# An antibody Fv against a Turicibacter excisionase-family protein

The starting design was an antibody Fv set against a DNA-binding domain protein of the excisionase family from Turicibacter. All three heavy-chain CDR loops met the target, joined by light-chain CDR-L3. The structures and outcomes described here were computed, and none was measured.

Target sequence: MAKVEVAVKDKKLITLDEAAALLNTSVPTVRKLANVGLIPFLRLGTGIRIKMIDLDGFCEGLTYKKFDLDTLEIIDLLPTDISA

Starting design: VH: EVQLVESGAEVKKPGASVKVSCKASGYTFDDYFIHWVRQAPGQRLEWMGWIGTDGISKKYSQKFQDRVTITRDTSASTAYMELSSLRSEDTAIYYCARSNGFFGYYSGGSGSPYEFYWGQGTLVTVSS VL: QSALTQPASVSGSPGQSITISCTGTSSDVRNLNYVSWFQQHPGKAPKLMLYDVSKRPSGVSSRFSGSKSGNTASLTISGLQAEDEADYYCSSATSSITAVFGGGTKLTVL

This is the structural model for those sequences.
Amino acid sequence: MAKVEVAVKDKKLITLDEAAALLNTSVPTVRKLANVGLIPFLRLGTGIRIKMIDLDGFCEGLTYKKFDLDTLEIIDLLPTDISA
Amino acid sequence: EVQLVESGAEVKKPGASVKVSCKASGYTFDDYFIHWVRQAPGQRLEWMGWIGTDGISKKYSQKFQDRVTITRDTSASTAYMELSSLRSEDTAIYYCARSNGFFGYYSGGSGSPYEFYWGQGTLVTVSS
Amino acid sequence: QSALTQPASVSGSPGQSITISCTGTSSDVRNLNYVSWFQQHPGKAPKLMLYDVSKRPSGVSSRFSGSKSGNTASLTISGLQAEDEADYYCSSATSSITAVFGGGTKLTVL
């Protein structure tokens, strides 16, 4: 039947591609964040989906923090860090 | 319905290794990561490590990182914890637990509930 | 010494309210942003009672509540009942996305 277009910002569930676009990063990065439990996910069939509210929560959790993708560490940002 | 069934109790000598298994049922094993936590008799809980859903991402407690190896086998819906160079102080109940987020570092907030379910534990006794 | 400090024991009478504290003492857990609480009866596996400071999983009584102020999180049990007698552990994620547990608190119901 007719297909309704929904802007990504208005979706309840988003794909990994959409999450990567919203976070301004790559799909492999989002997959790693999900694989280590920093972004919750669910499945519709075999497809991985992220709830938009959980993506927002991830962003809030890293406010004033740095996540190192190689060491898997979260580091508090100091005032001097942002001068760089 | 959700079950984590750990392998049976073990008796080991100092210097040996032990490998405890944790077989999951009642949920999609691949979508949850697994923690291992131990408790010596009358003592506190000690977190040992976790393994992520990809079977590659993992972290260990600094106390155990030189002696512990955590793995998972998707085809068997089973996670494993191996502890080497056993000492009498390693006598403990070893629990597996599964979760959908990382110890409340679950920044999804009010959207997705945090889930954390424990196995019933495996007693490992290390005696000379 | 644990990075999360709890009192060794607390006690209360049936019907009273009690509070168990959990204080972050190291820089990697001091903020206590993602504290969970576990209940453990003797001989049993622990059970998740609270997560993210104050949120209750499905099936946990509203008598259990949580809060945080500064570097101290608190578990409060109102309307204390005999079955609440157990060990209680707080836990927190570290900045290295590892986890720590507090030393545990034995709750006695008199």

Residues are numbered sequentially along each chain. Heavy-chain Asp31 formed a salt bridge with target Arg43, Phe33 and Trp50 rested against target Val36, and Lys59 hydrogen-bonded to the backbone of target Thr71 and Leu72. CDR-H3 reached target Lys51 and Asp54, while light-chain Ile97 lay against target Leu72 and Ile74. Each step was compared with the parent sequence, the best design up to that point.

## CDR-H2 and the neighbouring loops

The first step, heavy-chain Asp54Asn + Lys59Trp, ranked far worse. The variant could not be placed reliably on the target. Asp54 had touched target Asn35, and Lys59 had bonded to the target backbone. A rigid indole may be a poor substitute for lysine's flexible reach, but the two swaps were not separated.

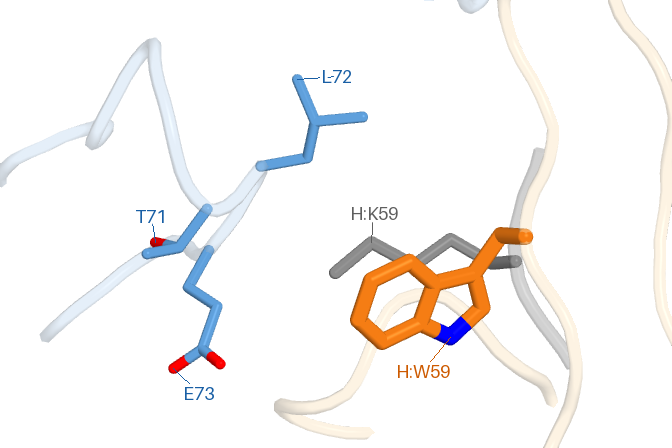
Heavy-chain Lys59Trp overlaid on the parent's pose near target Thr71, Leu72 and Glu73, with the old side chain gray, the new one orange and target residues blue. Only one of the repeated predictions is pictured each time, with dashes for its possible hydrogen bonds; the description keeps to bonds found in a majority of the models.

Light-chain Ala99Val came out ahead in the prediction and was carried forward. Neither residue made steady contact with the target, and heavy-chain Tyr106 lost its contact with target Pro40, so the contacts do not explain the gain.

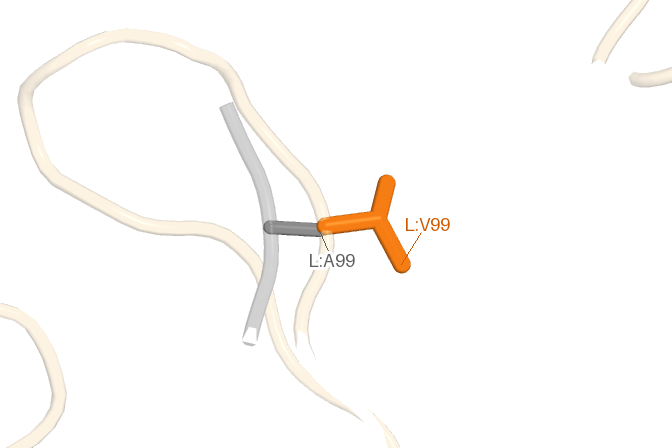
Light-chain Ala99Val, with no target residue close enough to draw.

With heavy-chain Asp54Ala + Gly101Thr, predicted binding was reduced. Ala54 no longer held target Asn35, although Thr101 settled against target Gly37 and Pro40. Heavy-chain Ser110 and Gly111 lost their hydrogen bonds to target Asp54, and Gly111 also released target Lys51. The added packing apparently did not repay these losses.

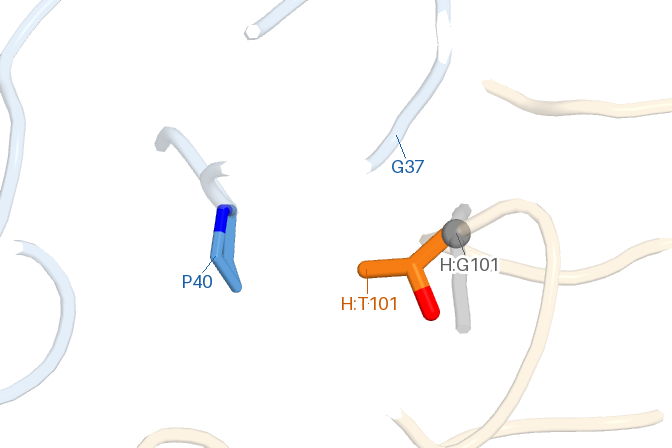
Heavy-chain Gly101Thr beside target Gly37 and Pro40.

## CDR-H1 and the hydrophobic patch

Heavy-chain Asp31Tyr ranked worse. Tyrosine still lay against target Phe41 and Arg43, but a neutral hydrogen bond replaced the salt bridge. Hydrogen bonds elsewhere also shifted, with heavy-chain Gly111 losing its own. Since this swap came alone, it suggested that a negative charge suits the position facing Arg43.

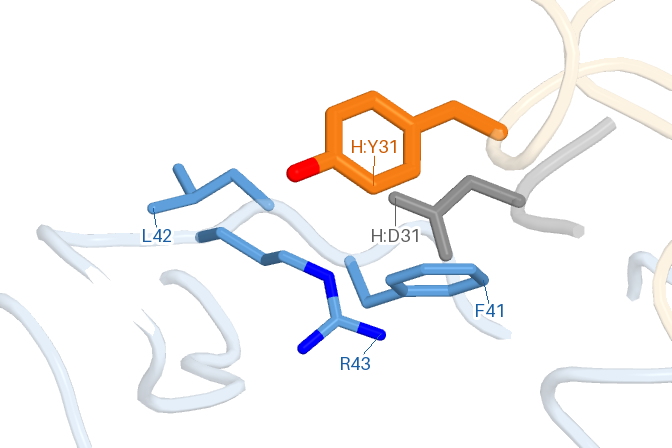
Heavy-chain Asp31Tyr beside target Phe41, Leu42 and Arg43.

Predicted binding was essentially unchanged by heavy-chain Tyr105Gln, and the parent sequence stayed. Glutamine gave up the tyrosine's contact with target Ile74, while heavy-chain Tyr106 picked up target Gly57 and Glu60. The ring at 105 seemed dispensable, perhaps because its neighbour compensated.

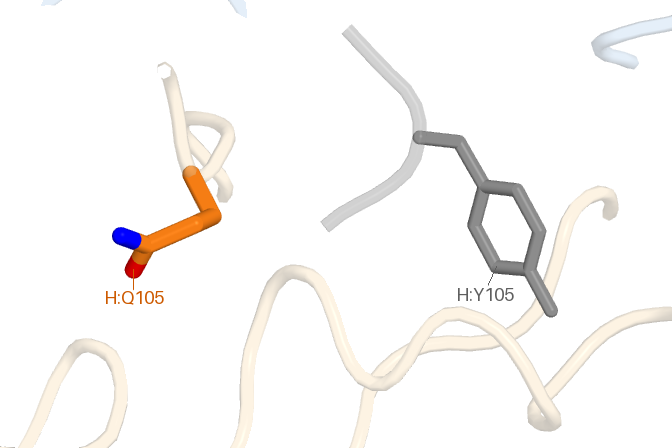
Heavy-chain Tyr105Gln, with the parent overlaid on the new pose and no target residue close enough to draw.

The modelled interface deteriorated sharply with heavy-chain Phe29Ser + light-chain Ile97Lys. No dependable binding position emerged. Ile97 had nestled among target Leu38, Phe67 and Leu72, where burying a charge would be costly. Phe29 had no steady target contact, but this residue commonly supports CDR-H1 from within, so either swap could have been responsible.

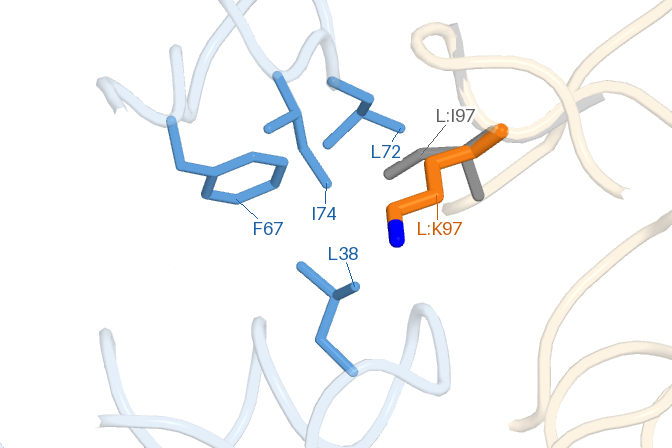
Light-chain Ile97Lys overlaid on the parent's pose near target Leu38, Phe67, Leu72 and Ile74.

Heavy-chain Phe33Ile + Tyr106Phe was predicted to bind more tightly and became the parent sequence. Phe33 had spread across target Asn35, Val36 and Gly37, whereas Ile33 touched only Val36. Phe106 kept target Leu38 and exchanged a backbone hydrogen bond with target Gly61 for contact with target Phe58. Dropping the hydroxyl may have suited these nonpolar neighbours, though the gain belonged to the pair.

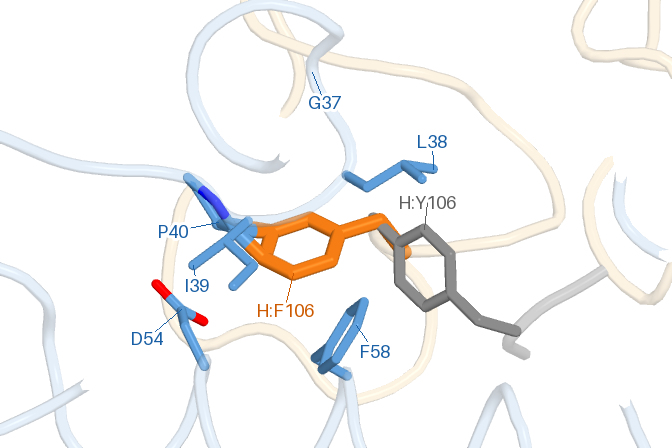
Heavy-chain Tyr106Phe, with the parent overlaid on the new pose, near target residues including Leu38, Pro40 and Phe58.

## The surface around target Val36 and Leu72

Heavy-chain Ile33Ala + Lys59His fell far behind in the prediction. The Fv had no trustworthy placement. Alanine was probably too short to cover target Val36, and histidine may have been unable to reach the backbone of target Thr71 and Leu72. Both replacements of Lys59 had now accompanied a large setback, though neither had been tried alone.

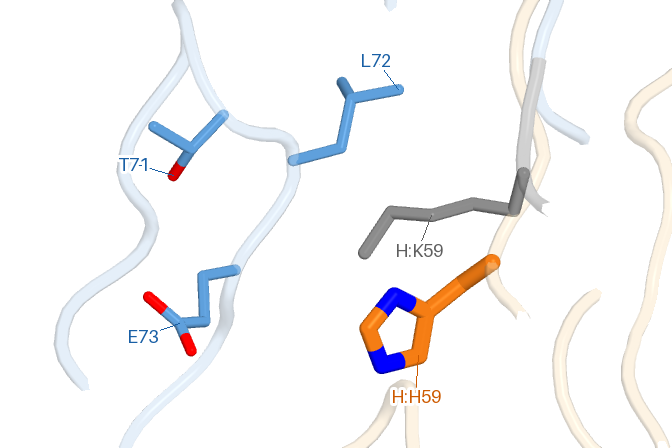
Heavy-chain Lys59His near target Thr71, Leu72 and Glu73.

The modelled interface improved with heavy-chain Gly52Ser + light-chain Ile97Met, and both swaps were kept. Gly52 had only grazed target Asn35, while Ser52 sat against target Val36. Met97 retained target Leu38, Phe67 and Leu72 and traded Ile74 for Val36. Heavy-chain Asp54 also gained a hydrogen bond to target Asn35. Together, a small addition and a flexible nonpolar chain plausibly enclosed Val36 more snugly.

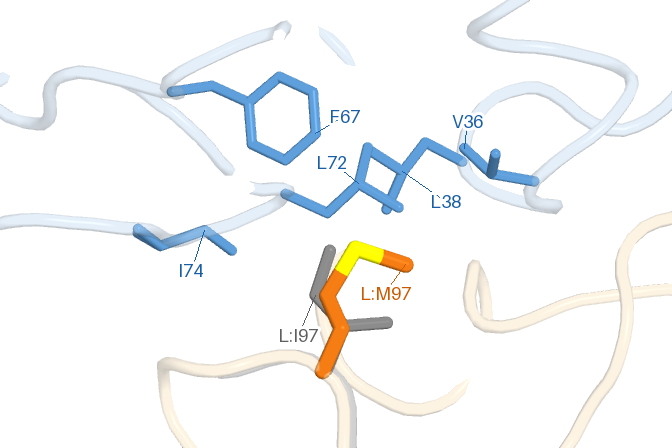
Light-chain Ile97Met among target Val36, Leu38, Phe67, Leu72 and Ile74.

## CDR-H3 and the Arg43 edge

Heavy-chain Thr28Val + Phe106Met ranked about level with the parent sequence and was not adopted. Val28 merely brushed target Arg43. Met106 preserved the contacts with target Leu38 and Ile74 and added Leu62, suggesting that this site accepts a large nonpolar side chain with or without a ring.

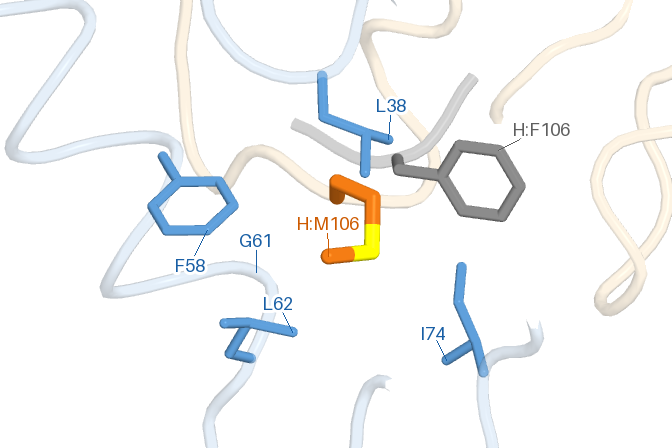
Heavy-chain Phe106Met near target Leu38, Phe58, Gly61, Leu62 and Ile74.

Heavy-chain Asp31Phe + Phe102Gly was predicted to bind more weakly. Phe31 lay along target Phe41, Leu42 and Arg43 but could not form the salt bridge. Gly102 lost the backbone hydrogen bond to target Gly37, perhaps because glycine loosened the loop. Either loss could have mattered.

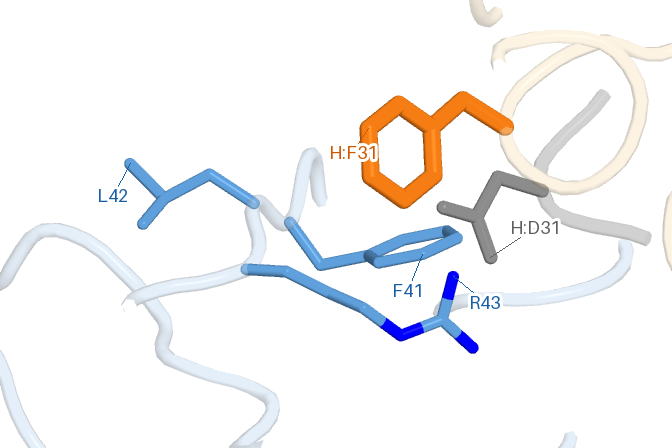
Heavy-chain Asp31Phe beside target Phe41, Leu42 and Arg43.

Heavy-chain Asp31Asn + Gly111Leu came out behind in the prediction. Asparagine, close to aspartate in shape but uncharged, offered target Arg43 a hydrogen bond in place of the salt bridge. Leu111 touched target Ile53 but surrendered the backbone bonds to target Lys51 and Asp54. The result agreed with a preference for charge at 31, without isolating it.

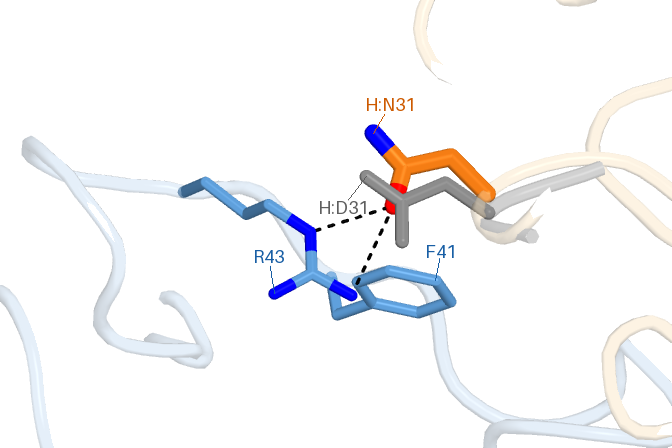
Heavy-chain Asp31Asn beside target Phe41 and Arg43.

Heavy-chain Gly108Leu made no appreciable difference to predicted binding and was set aside. The glycine had no steady target contact, and leucine only skimmed target Glu60, a charged residue with little to offer a greasy side chain.

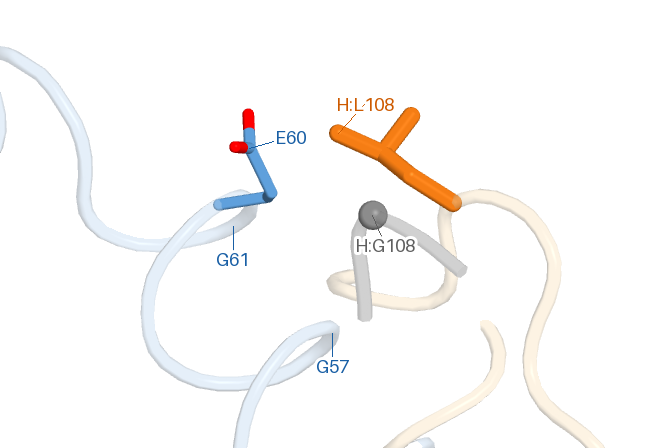
Heavy-chain Gly108Leu near target Gly57, Glu60 and Gly61.

## The Val36 site and the light-chain rim

Heavy-chain Ser52Gln + light-chain Ser95Ile ranked far worse. Ile95 kept the backbone hydrogen bond with target Ile74, and Gln52 gained one to the backbone of target Val36. However, heavy-chain Ile33 and Trp50 both lost Val36, and Trp50 also lost target Leu72. The longer glutamine may have crowded them out, though a contribution from Ile95 could not be excluded.

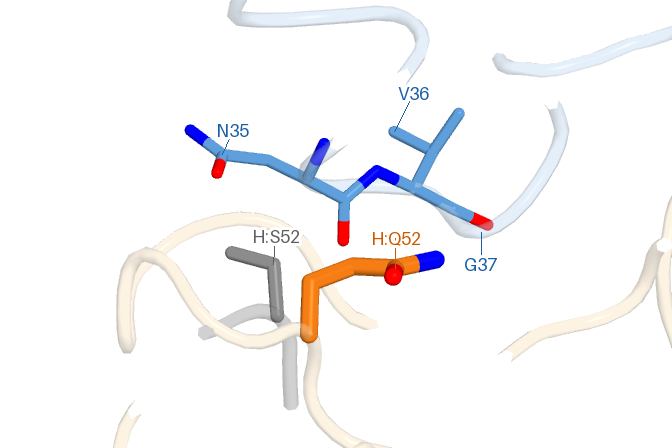
Heavy-chain Ser52Gln beside target Asn35, Val36 and Gly37.

Predicted binding dropped with heavy-chain Ile33Phe + light-chain Arg30Glu. The restored phenylalanine made only glancing contact with target Val36 and Gly37, and heavy-chain Ser52 lost Val36. Glu30 lacked even the arginine's faint contact with target Ile74. Isoleucine seemed the better fit at 33, but the light-chain charge reversal clouded the comparison.

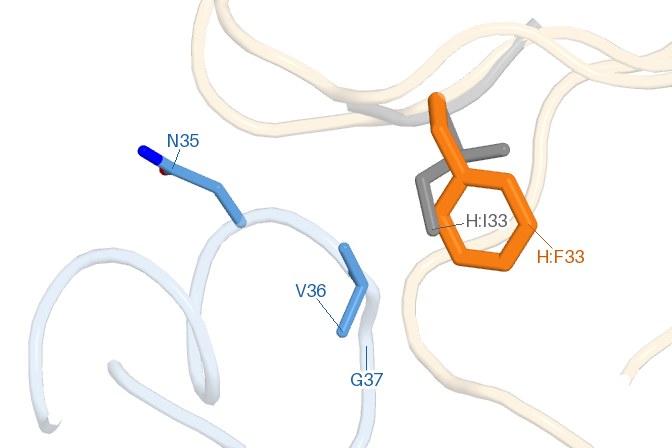
Heavy-chain Ile33Phe beside target Asn35, Val36 and Gly37.

## The whole interface

The best design carried heavy-chain Phe33Ile + Gly52Ser + Tyr106Phe and light-chain Ile97Met + Ala99Val. It ranked far better than the start, and its interface was predicted with confidence.

Final design: VH: EVQLVESGAEVKKPGASVKVSCKASGYTFDDYIIHWVRQAPGQRLEWMGWISTDGISKKYSQKFQDRVTITRDTSASTAYMELSSLRSEDTAIYYCARSNGFFGYFSGGSGSPYEFYWGQGTLVTVSS VL: QSALTQPASVSGSPGQSITISCTGTSSDVRNLNYVSWFQQHPGKAPKLMLYDVSKRPSGVSSRFSGSKSGNTASLTISGLQAEDEADYYCSSATSSMTVVFGGGTKLTVL

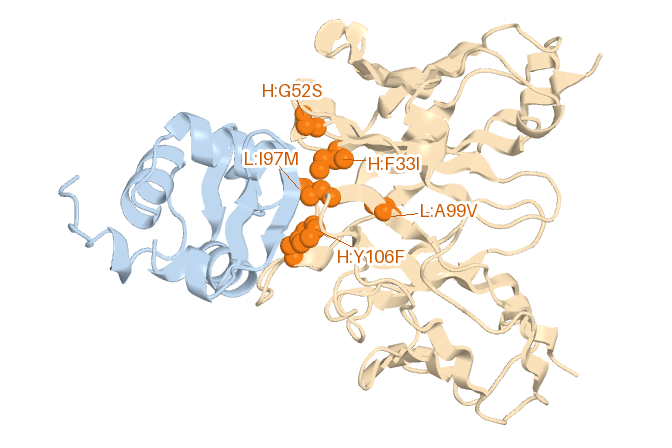
The final complex, with the target pale blue, the binder pale orange and side chains that differ from the start shown as orange spheres.

The predictions favored close, mostly nonpolar packing over target Val36, Leu38, Phe67, Leu72 and Ile74. That meant a medium branched side chain at heavy-chain 33, tryptophan at 50, a small serine at 52, phenylalanine or methionine at 106, and methionine at light-chain 97. Valine was also preferred at light-chain 99, away from the target.

Around this patch, they favored keeping the polar anchors: heavy-chain Asp31 facing target Arg43, Thr53 and Asp54 at target Asn35, and Lys59 at the backbone of target Thr71 and Leu72. Further hydrogen bonds tied heavy-chain Phe102 to target Gly37, heavy-chain Gly111 to target Lys51 and Asp54, and light-chain Ser95 to target Ile74.

The clearest thing to avoid was losing the charge at heavy-chain 31. Paired swaps also cautioned against replacing heavy-chain Lys59, placing a long side chain at heavy-chain 52, or putting a charge at light-chain 97. In these models, new contacts did not pay when they came at the expense of the polar anchors or the packing around target Val36.